The target is TusA, a small sulfur-carrier protein from Pseudomonadota. The site addressed here is an arginine-rich helix with its neighboring loops and strands, and the binder is an antibody Fv.

Target sequence: MTDTPLPVPAGDIAVADTWDAGDMGCGALVSRLRRRLRAMPGQVLYMVTRDAGAPEDIPAWCRMTRNELLRYDAQAHGFWIRSRLDW

Starting design: VH: EVQLVQSGAEVKKPGESLKISCKGSGYTSTSARLAWVRQMPGKGLEWMGMIYLSSGITRYSPSFQGQVTISADKSITTAYLQWSSLKASDTAMYYCARIEDPDEDYFEYWGQGTLVTVSS VL: DIVMTQTPLSSPVTLGQPASISCRSSQSLVDEDGEIFLSWLQQRPGQPPRLLIYKGSDRASGVPDRFSGSGAGTDFTLKISRVEAEDVGVYYCMQVRHRPYTFGGGTKVEIK

Here is the predicted structure of the unmutated complex.
């Protein structure tokens, strides 16, 4: 499935790729997120999701999986996630 | 339609350097991954390592770490496998293989192979 | 490293008859999300490897439906329902769950 690039809010974080996850539920969301991050070790993904649980679930998932949440923008529903190096 | 075309066969002597290439066309993803696979004469397949084309990060099998260098050009259309000092035991067929889809983990495209012969 | 063990090493088959190839891994090839990281490759004589099956059971583009993959966890099977002359070659399983990625030792299919 081909992704359309997202506009990234202005900032000092260099983003290698973007992903609009829409309103995908938490289980499917983190499964897809894992696969994306495996493809881009050390790089930053900007992900937008409107899943209601994401503001709580994504930070916890990042801690559990050893990926780094760099920034969260509640207005944009955006998450900056640095993929771990040791996939 | 992705295609991988490898550089031609090489005949070399021990101690010589060599750089072989794998050129792709029809690329649709900036997050593609490209691997090199060795097949020694009459033997099976061995994953040597890969490069994440968007970042340039490389990962090597422990058996090949320090033995070869994997790289790609800045246009990300061509990847390379390089030896600084060939050994007779490097005689083999070398394939490149590519994962196109950033959401998937399978090598769907394979090059035609490059035969490297190293003899004293 | 994940060790991949294929059986048999050689599978001589009468034309039109089925063939079955087994691949066993030393660790599960299924992740936390149920995704399967097992592929089957075909290498015809003198040719590069070609992807046949990915994710344990999905046929790659252009692969005839006489090829099927099954299995989960650590035990996987490739079946050819009716072997044709063009199916002669060596078949490899490959795991891409954990680096270093590894292959089975190969199974030679030939017409007897």
């Amino acid at each position: 499935m081909t992704d359309t690039p997202l506009p990234v809010p202005a900032g000092d974080i260099a983003v290698a790729d973007t992903w609009d996850a829409g309103d995908m539920g938490c289980g499917a969301l983190v499964s897809r997120l894992r696969r994306r991050l495996r493809a881009m070790p050390g790089q930053v993904l900007y992900m937008v999701t409107r899943d209601a649980g994401a503001p709580e679930d994504i930070p916890a998932w990042c801690r559990m999986t050893r990926n780094e949440l760099l920034r969260y923008d509640a207005q944009a529903h955006g998450f900056w996630i640095r993929s771990r190096l040791d996939w | 339609e992705v295609q991988l075309v490898q550089s031609g066969a090489e005949v070399k002597k021990p101690g010589e350097s060599l750089k072989i290439s794998c050129k792709g066309s029809g690329y649709t993803s900036t997050s593609a991954r490209l691997a090199w696979v060795r097949q020694m004469p009459g033997k099976g397949l061995e994953w040597m390592g890969m490069i994440y084309l968007s970042s340039g990060i490389t990962r090597y099998s422990p058996s090949f770490q320090g033995q070869v260098t994997i790289s790609a050009d800045k246009s990300i259309t061509t990847a390379y496998l390089q030896w600084s000092s060939l050994k007779a035991s490097d005689t083999a067929m070398y394939y490149c293989a590519r994962i196109e889809d950033p959401d998937e983990d399978y090598f769907e495209y394979w090059g035609q192979g490059t035969l490297v012969t190293v003899s004293s | 490293d994940i060790v991949m063990t294929q059986t048999p090493l050689s599978s001589p088959v009468t034309l039109g008859q089925p063939a079955s190839i087994s691949c066993r891994s030393s660790q599960s090839l299924v992740d936390e999300d149920g995704e399967i990281f097992l592929s089957w490759l075909q290498q015809r004589p003198g040719q590069p490897p070609r992807l046949l099956i990915y994710k344990g059971s999905d046929r790659a583009s252009g692969v005839p439906d006489r090829f099927s993959g099954s299995g989960a966890g650590t035990d996987f099977t490739l079946k050819i329902s009716r072997v044709e002359a063009e199916d002669v070659g060596v078949y490899y399983c490959m795991q891409v769950r954990h680096r270093p990625y590894t292959f089975g030792g190969g199974t030679k299919v030939e017409i007897k």

Residues are numbered sequentially along each chain, not by an antibody scheme. Every structure and binding effect described here is computed rather than measured. Each step makes one replacement in the current lead, the best design so far.

## Step 1: heavy-chain Ser55Val

The Ser55Val replacement reduces predicted affinity. In CDR-H2, serine rests against target Gln43, whereas the valine variant cannot be placed reliably. A branched, nonpolar side chain may suit this polar neighbor poorly. Serine stays.

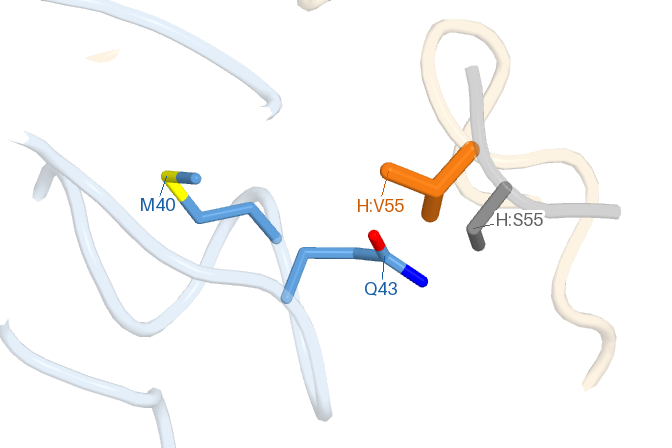
Heavy-chain Ser55Val beside target Met40 and Gln43, with the old side chain gray, the new one orange and target residues blue. Dashes in these pictures mark polar contacts in a single prediction; the discussion ignores those that don't recur across predictions.

## Step 2: light-chain Val96Trp

The modelled outcome of Val96Trp is a loss of engagement. This CDR-L3 valine hydrogen-bonds to target Arg38 through its backbone. Tryptophan yields no dependable binding geometry, perhaps because its bulk distorts the loop, and is set aside.

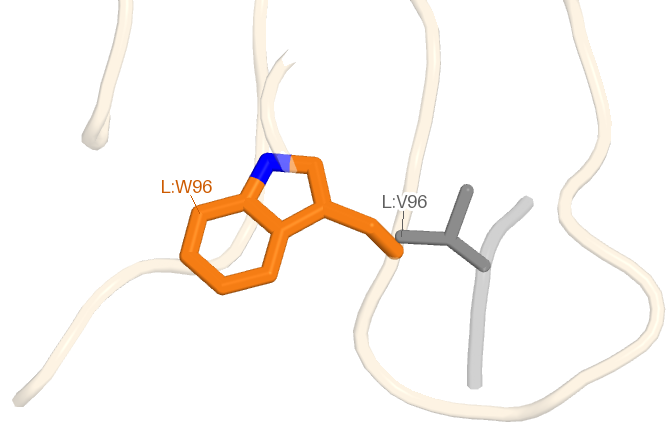
Light-chain Val96Trp, with no target residue near enough to be drawn.

## Step 3: light-chain Asp33Gln

The Asp33Gln form is expected to grip TusA less tightly. The CDR-L1 aspartate touches target Ser31 and forms a salt bridge with target Arg34. Glutamine's contacts are uncertain, but a neutral amide cannot make that bridge, which may explain the loss. Aspartate remains.

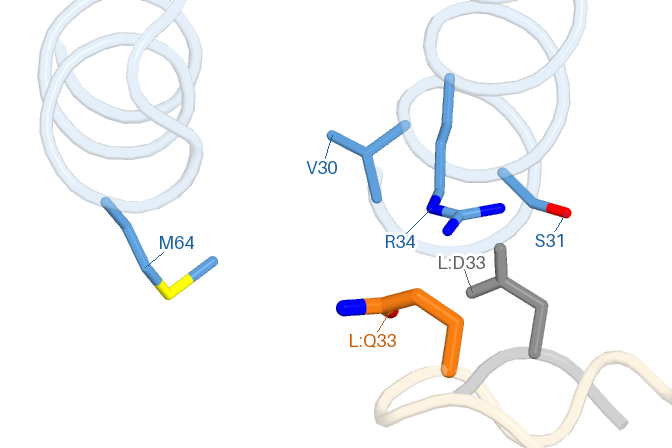
Light-chain Asp33Gln with target Val30, Ser31, Arg34 and Met64.

## Step 4: heavy-chain Ser54Asp

Ser54Asp lowers computed affinity. The CDR-H2 serine hydrogen-bonds to target Gln43, while the variant has no clear bound arrangement. Aspartate adds charge and cannot donate a hydrogen bond as a hydroxyl does, and either difference could matter. The current lead is unchanged.

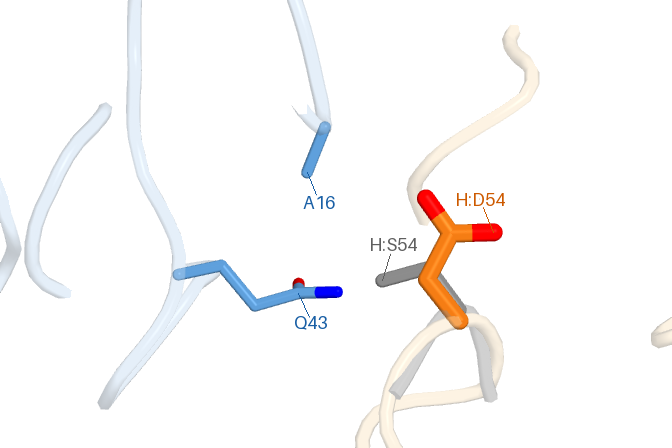
Heavy-chain Ser54Asp near target Ala16 and Gln43.

## Step 5: light-chain Glu35His

The predicted outcome of Glu35His is improved engagement. In CDR-L1, glutamate forms a salt bridge with target Arg35, and histidine instead lies against that residue. An imidazole ring can pack well with arginine, and here that seems to be worth more than the charge pair. This variant becomes the current lead.

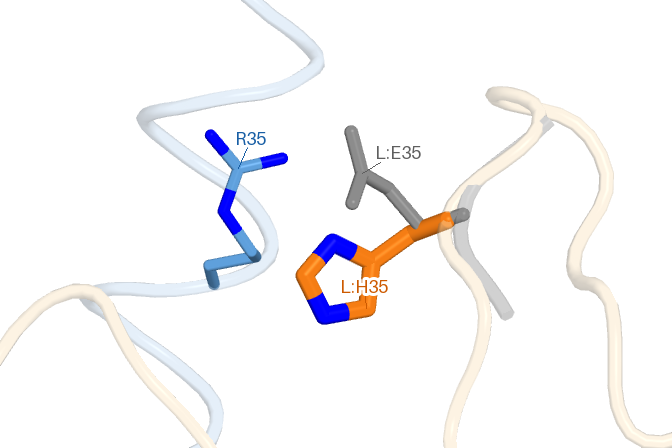
Light-chain Glu35His beside target Arg35.

## Step 6: heavy-chain Arg33Ser

The Arg33Ser form is predicted to hold the target far less tightly. The CDR-H1 arginine packs against target Ala39, although it lies near the like charge of target Arg38. Serine removes that possible repulsion, yet gives no trustworthy complex. The long side chain's packing probably outweighs its electrostatic cost, and arginine stays.

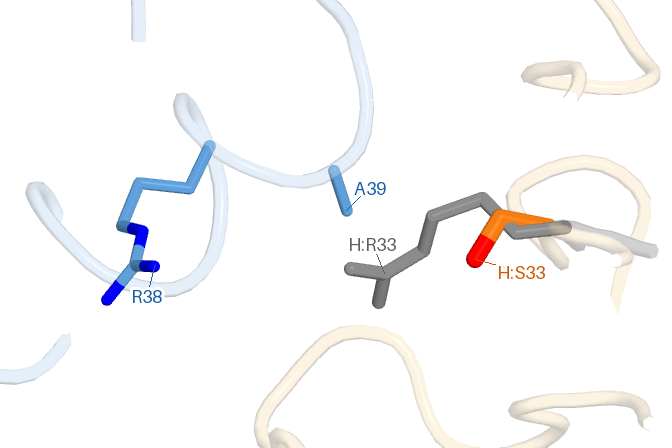
Heavy-chain Arg33Ser with target Arg38 and Ala39.

## Step 7: light-chain Asp33Leu

Asp33Leu sharply reduces predicted affinity and is dropped. Aspartate contacts target Ser31 and Arg34, while the leucine variant's placement is unresolved. Like glutamine, leucine lacks the charge for a salt bridge, and its inability to form side-chain hydrogen bonds may add to the cost.

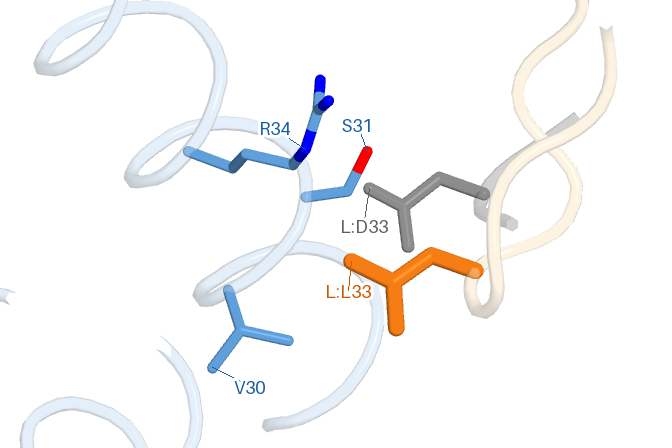
Light-chain Asp33Leu near target Val30, Ser31 and Arg34.

## Step 8: heavy-chain Ser31Thr

The computed result of Ser31Thr is better engagement. This CDR-H1 serine only grazes target Asp17 and Ala39, whereas threonine packs against target Ala39 and Met40. Its extra methyl group plausibly fills space beside these nonpolar residues.

Elsewhere, heavy-chain Thr30 gains a hydrogen bond to the backbone of target Ala16, and heavy-chain Glu104 gains a salt bridge with target Arg35, while heavy-chain Asp105 stops packing against target Arg38. The replacement joins light-chain His35 in the current lead.

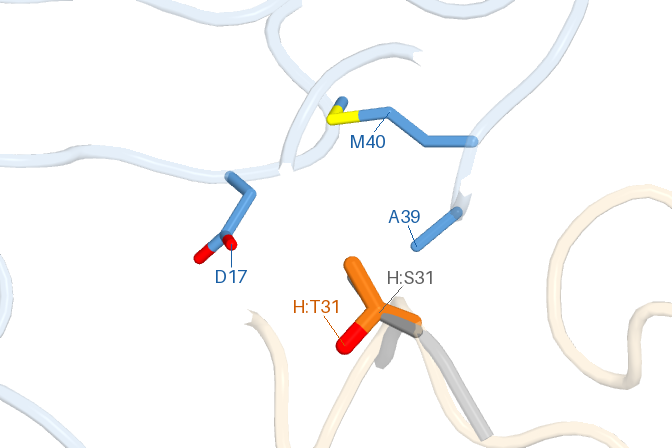
Heavy-chain Ser31Thr with target Asp17, Ala39 and Met40.

## Step 9: light-chain His35Glu

The His35Glu form has a weaker modelled grip. Glutamate trades histidine's packing for the earlier salt bridge with target Arg35, but heavy-chain Glu104 loses its own bridge to that arginine, suggesting that the acids compete. Heavy-chain Pro102 also loses its packing with target Arg36, and light-chain Val96 its backbone bond to target Arg38. Histidine is kept.

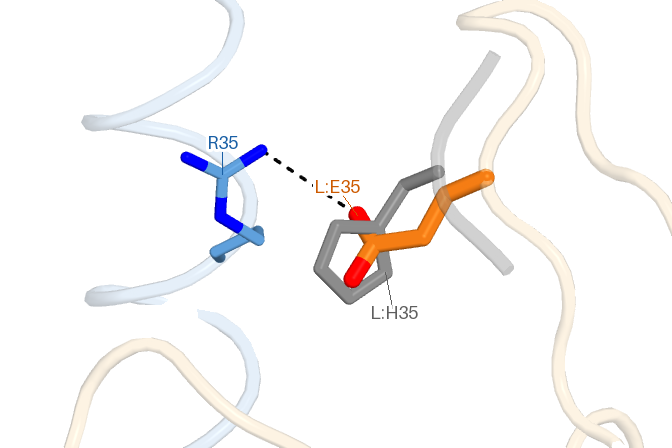
Light-chain His35Glu beside target Arg35.

## Step 10: heavy-chain Arg33Ile

Arg33Ile greatly lowers expected affinity. Arginine's contact with target Ala39 gives way to a complex that cannot be modelled with confidence. Hydrophobic bulk alone appears insufficient, perhaps because isoleucine is shorter and branched. Arginine remains.

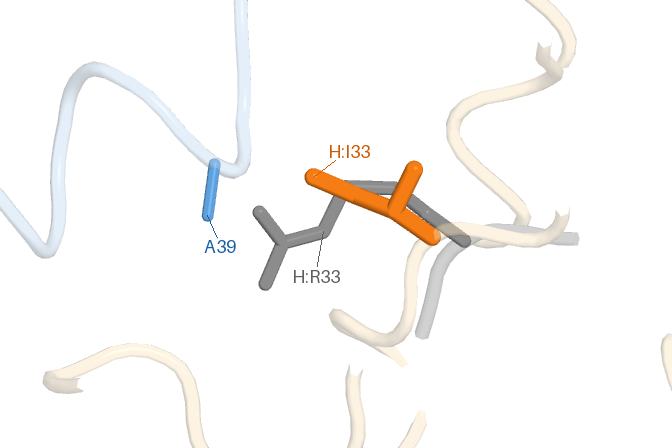
Heavy-chain Arg33Ile next to target Ala39.

## Step 11: heavy-chain Arg33Gly

The predicted outcome of Arg33Gly is a large loss of engagement. Glycine removes the side chain that meets target Ala39, and no reliable arrangement emerges. Together with serine and isoleucine, this suggests a need for arginine's reach or its charged tip. The current lead stands.

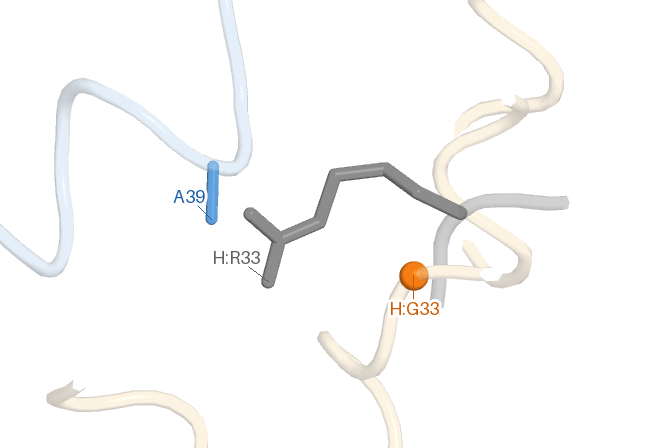
Heavy-chain Arg33Gly next to target Ala39.

## Step 12: heavy-chain Tyr52Trp

The Tyr52Trp form is computed to grip less tightly. In CDR-H2, either ring lies against target Ala39 and Pro41, and tryptophan adds a hydrogen bond to that alanine's backbone.

Further away, heavy-chain Asp103 gains packing with target Arg32 and Arg35 but loses its salt bridge to target Arg36. Target Arg38 loses its packing with light-chain Phe37 and now lies near the like charge of light-chain Arg99. The larger ring seems to shift the wider interface at a net cost, so tyrosine stays.

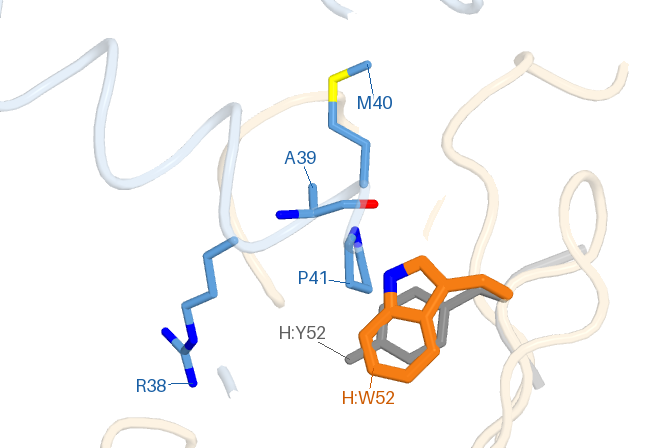
Heavy-chain Tyr52Trp with target Arg38, Ala39, Met40 and Pro41.

## Step 13: heavy-chain Tyr52Met

Tyr52Met reduces predicted affinity steeply and is not kept. Tyrosine covers target Ala39 and Pro41, while the methionine variant's fit is undetermined. Since tryptophan costs less, a flat aromatic surface probably matters here.

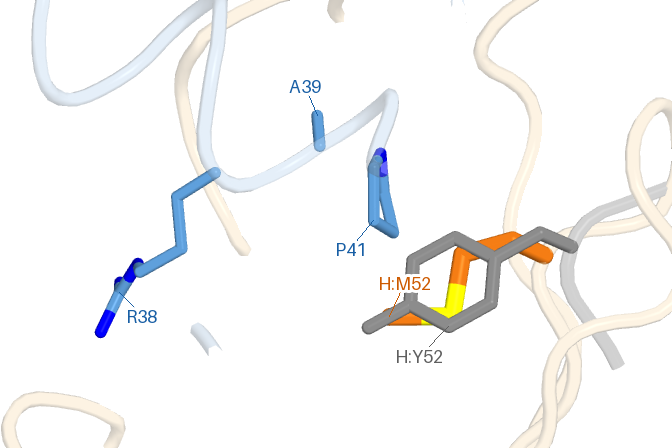
Heavy-chain Tyr52Met near target Arg38, Ala39 and Pro41.

## Step 14: heavy-chain Asp101Phe

The modelled result of Asp101Phe is poorer engagement. Neither residue contacts the target consistently, but salt bridges vanish between heavy-chain Asp103 and target Arg36, and between heavy-chain Glu104 and target Arg35. Aspartate, which is retained, may help shape CDR-H3 so that its neighbors reach the helix.

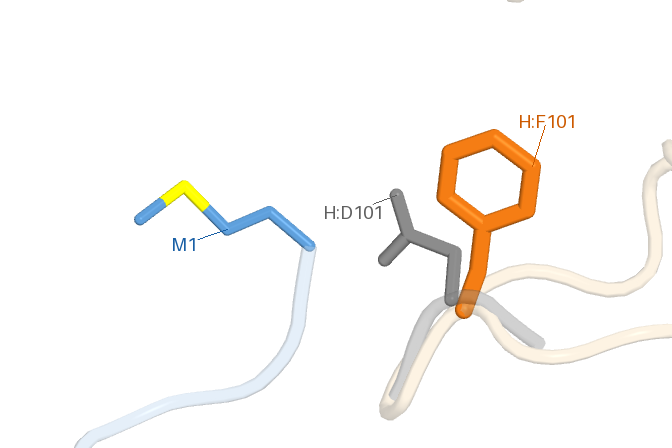
Heavy-chain Asp101Phe with target Met1.

## Step 15: light-chain His35Gln

The His35Gln form is expected to hold TusA more loosely. Glutamine only brushes target Arg35, where histidine packs against it. Light-chain Asp33 also loses its packing with target Ser31, and light-chain Val96 its backbone bond to target Arg38. Histidine stays, and its advantage seems to come from the ring rather than simply from lacking a negative charge.

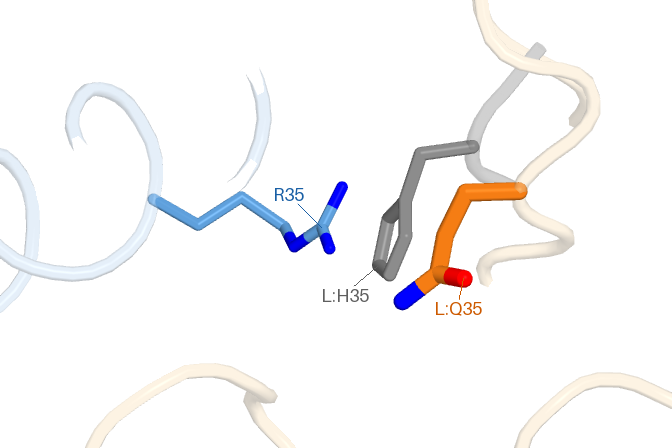
Light-chain His35Gln beside target Arg35.

## Step 16: light-chain Arg97Gln

Arg97Gln is about neutral for predicted affinity. Both residues hydrogen-bond to target Arg38 through the CDR-L3 backbone, which probably explains why the exchange matters little. With no clear gain, the current lead keeps arginine.

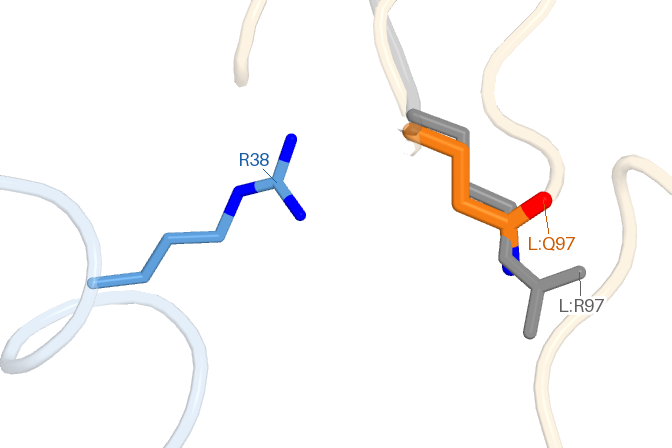
Light-chain Arg97Gln near target Arg38.

## Step 17: light-chain Val96Leu

The computed outcome of Val96Leu is a loss of engagement. The backbone bond to target Arg38 survives, though heavy-chain Pro102 no longer packs against target Arg36. Local contacts do not explain the result, but leucine and tryptophan together suggest limited room. Valine stays.

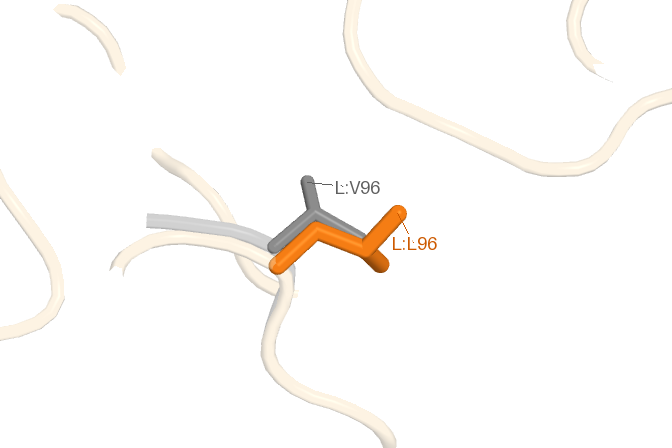
Light-chain Val96Leu, with no target residue close enough to appear.

## Step 18: heavy-chain Asp103Glu

The Asp103Glu form is predicted to grip the target far more tightly. The CDR-H3 aspartate forms salt bridges with target Arg32 and Arg36 and a backbone hydrogen bond to target Arg35. Glutamate forms salt bridges with each of these arginines and also packs against target Arg32 and Arg36. Its extra methylene apparently carries the same charge further into the basic cluster. Although the backbone bond goes and light-chain Asp33 loses its packing with target Ser31, the replacement is carried forward.

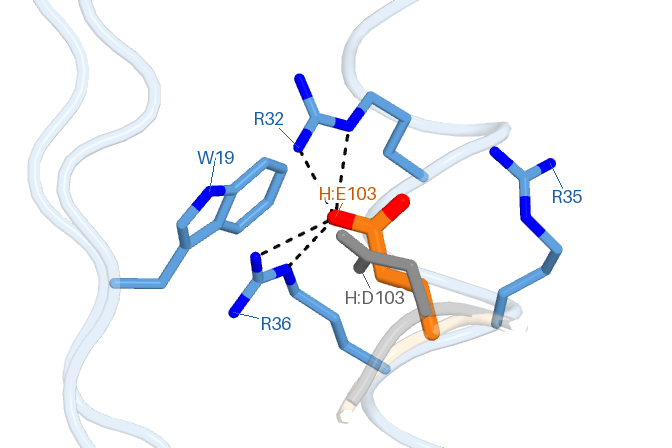
Heavy-chain Asp103Glu with target Trp19, Arg32, Arg35 and Arg36.

## The resulting design

The best design combines light-chain Glu35His with heavy-chain Ser31Thr and Asp103Glu. Its predicted binding is far better than that of the starting design, and its interface is modelled with confidence.

Final sequence: VH: EVQLVQSGAEVKKPGESLKISCKGSGYTSTTARLAWVRQMPGKGLEWMGMIYLSSGITRYSPSFQGQVTISADKSITTAYLQWSSLKASDTAMYYCARIEDPEEDYFEYWGQGTLVTVSS VL: DIVMTQTPLSSPVTLGQPASISCRSSQSLVDEDGHIFLSWLQQRPGQPPRLLIYKGSDRASGVPDRFSGSGAGTDFTLKISRVEAEDVGVYYCMQVRHRPYTFGGGTKVEIK

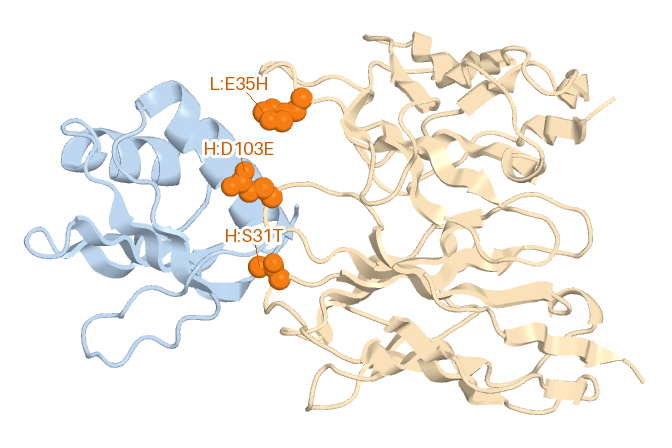
The whole final complex, with TusA pale blue, the binder pale orange and side chains that differ from the start as orange spheres.

Against TusA's basic helix, the predictions favor acids with enough reach: heavy-chain Glu103 among target Arg32, Arg35 and Arg36, supported by heavy-chain Glu104 and Asp105. They also favor aspartate at light-chain position 33, which ends up hydrogen-bonded to target Ser31. Not every arginine contact calls for an acid, however, since light-chain His35 outperforms glutamate.

Around target Ala39, Met40 and Pro41, they favor close packing from heavy-chain Thr31, the long Arg33 and the aromatic Tyr52. Beside target Gln43, they prefer the small hydroxyl side chains of heavy-chain Ser54 and Ser55. They argue against shortening heavy-chain Arg33, neutralizing light-chain Asp33, enlarging light-chain Val96 or heavy-chain Tyr52, and putting a bulky hydrophobic residue in place of heavy-chain Asp101.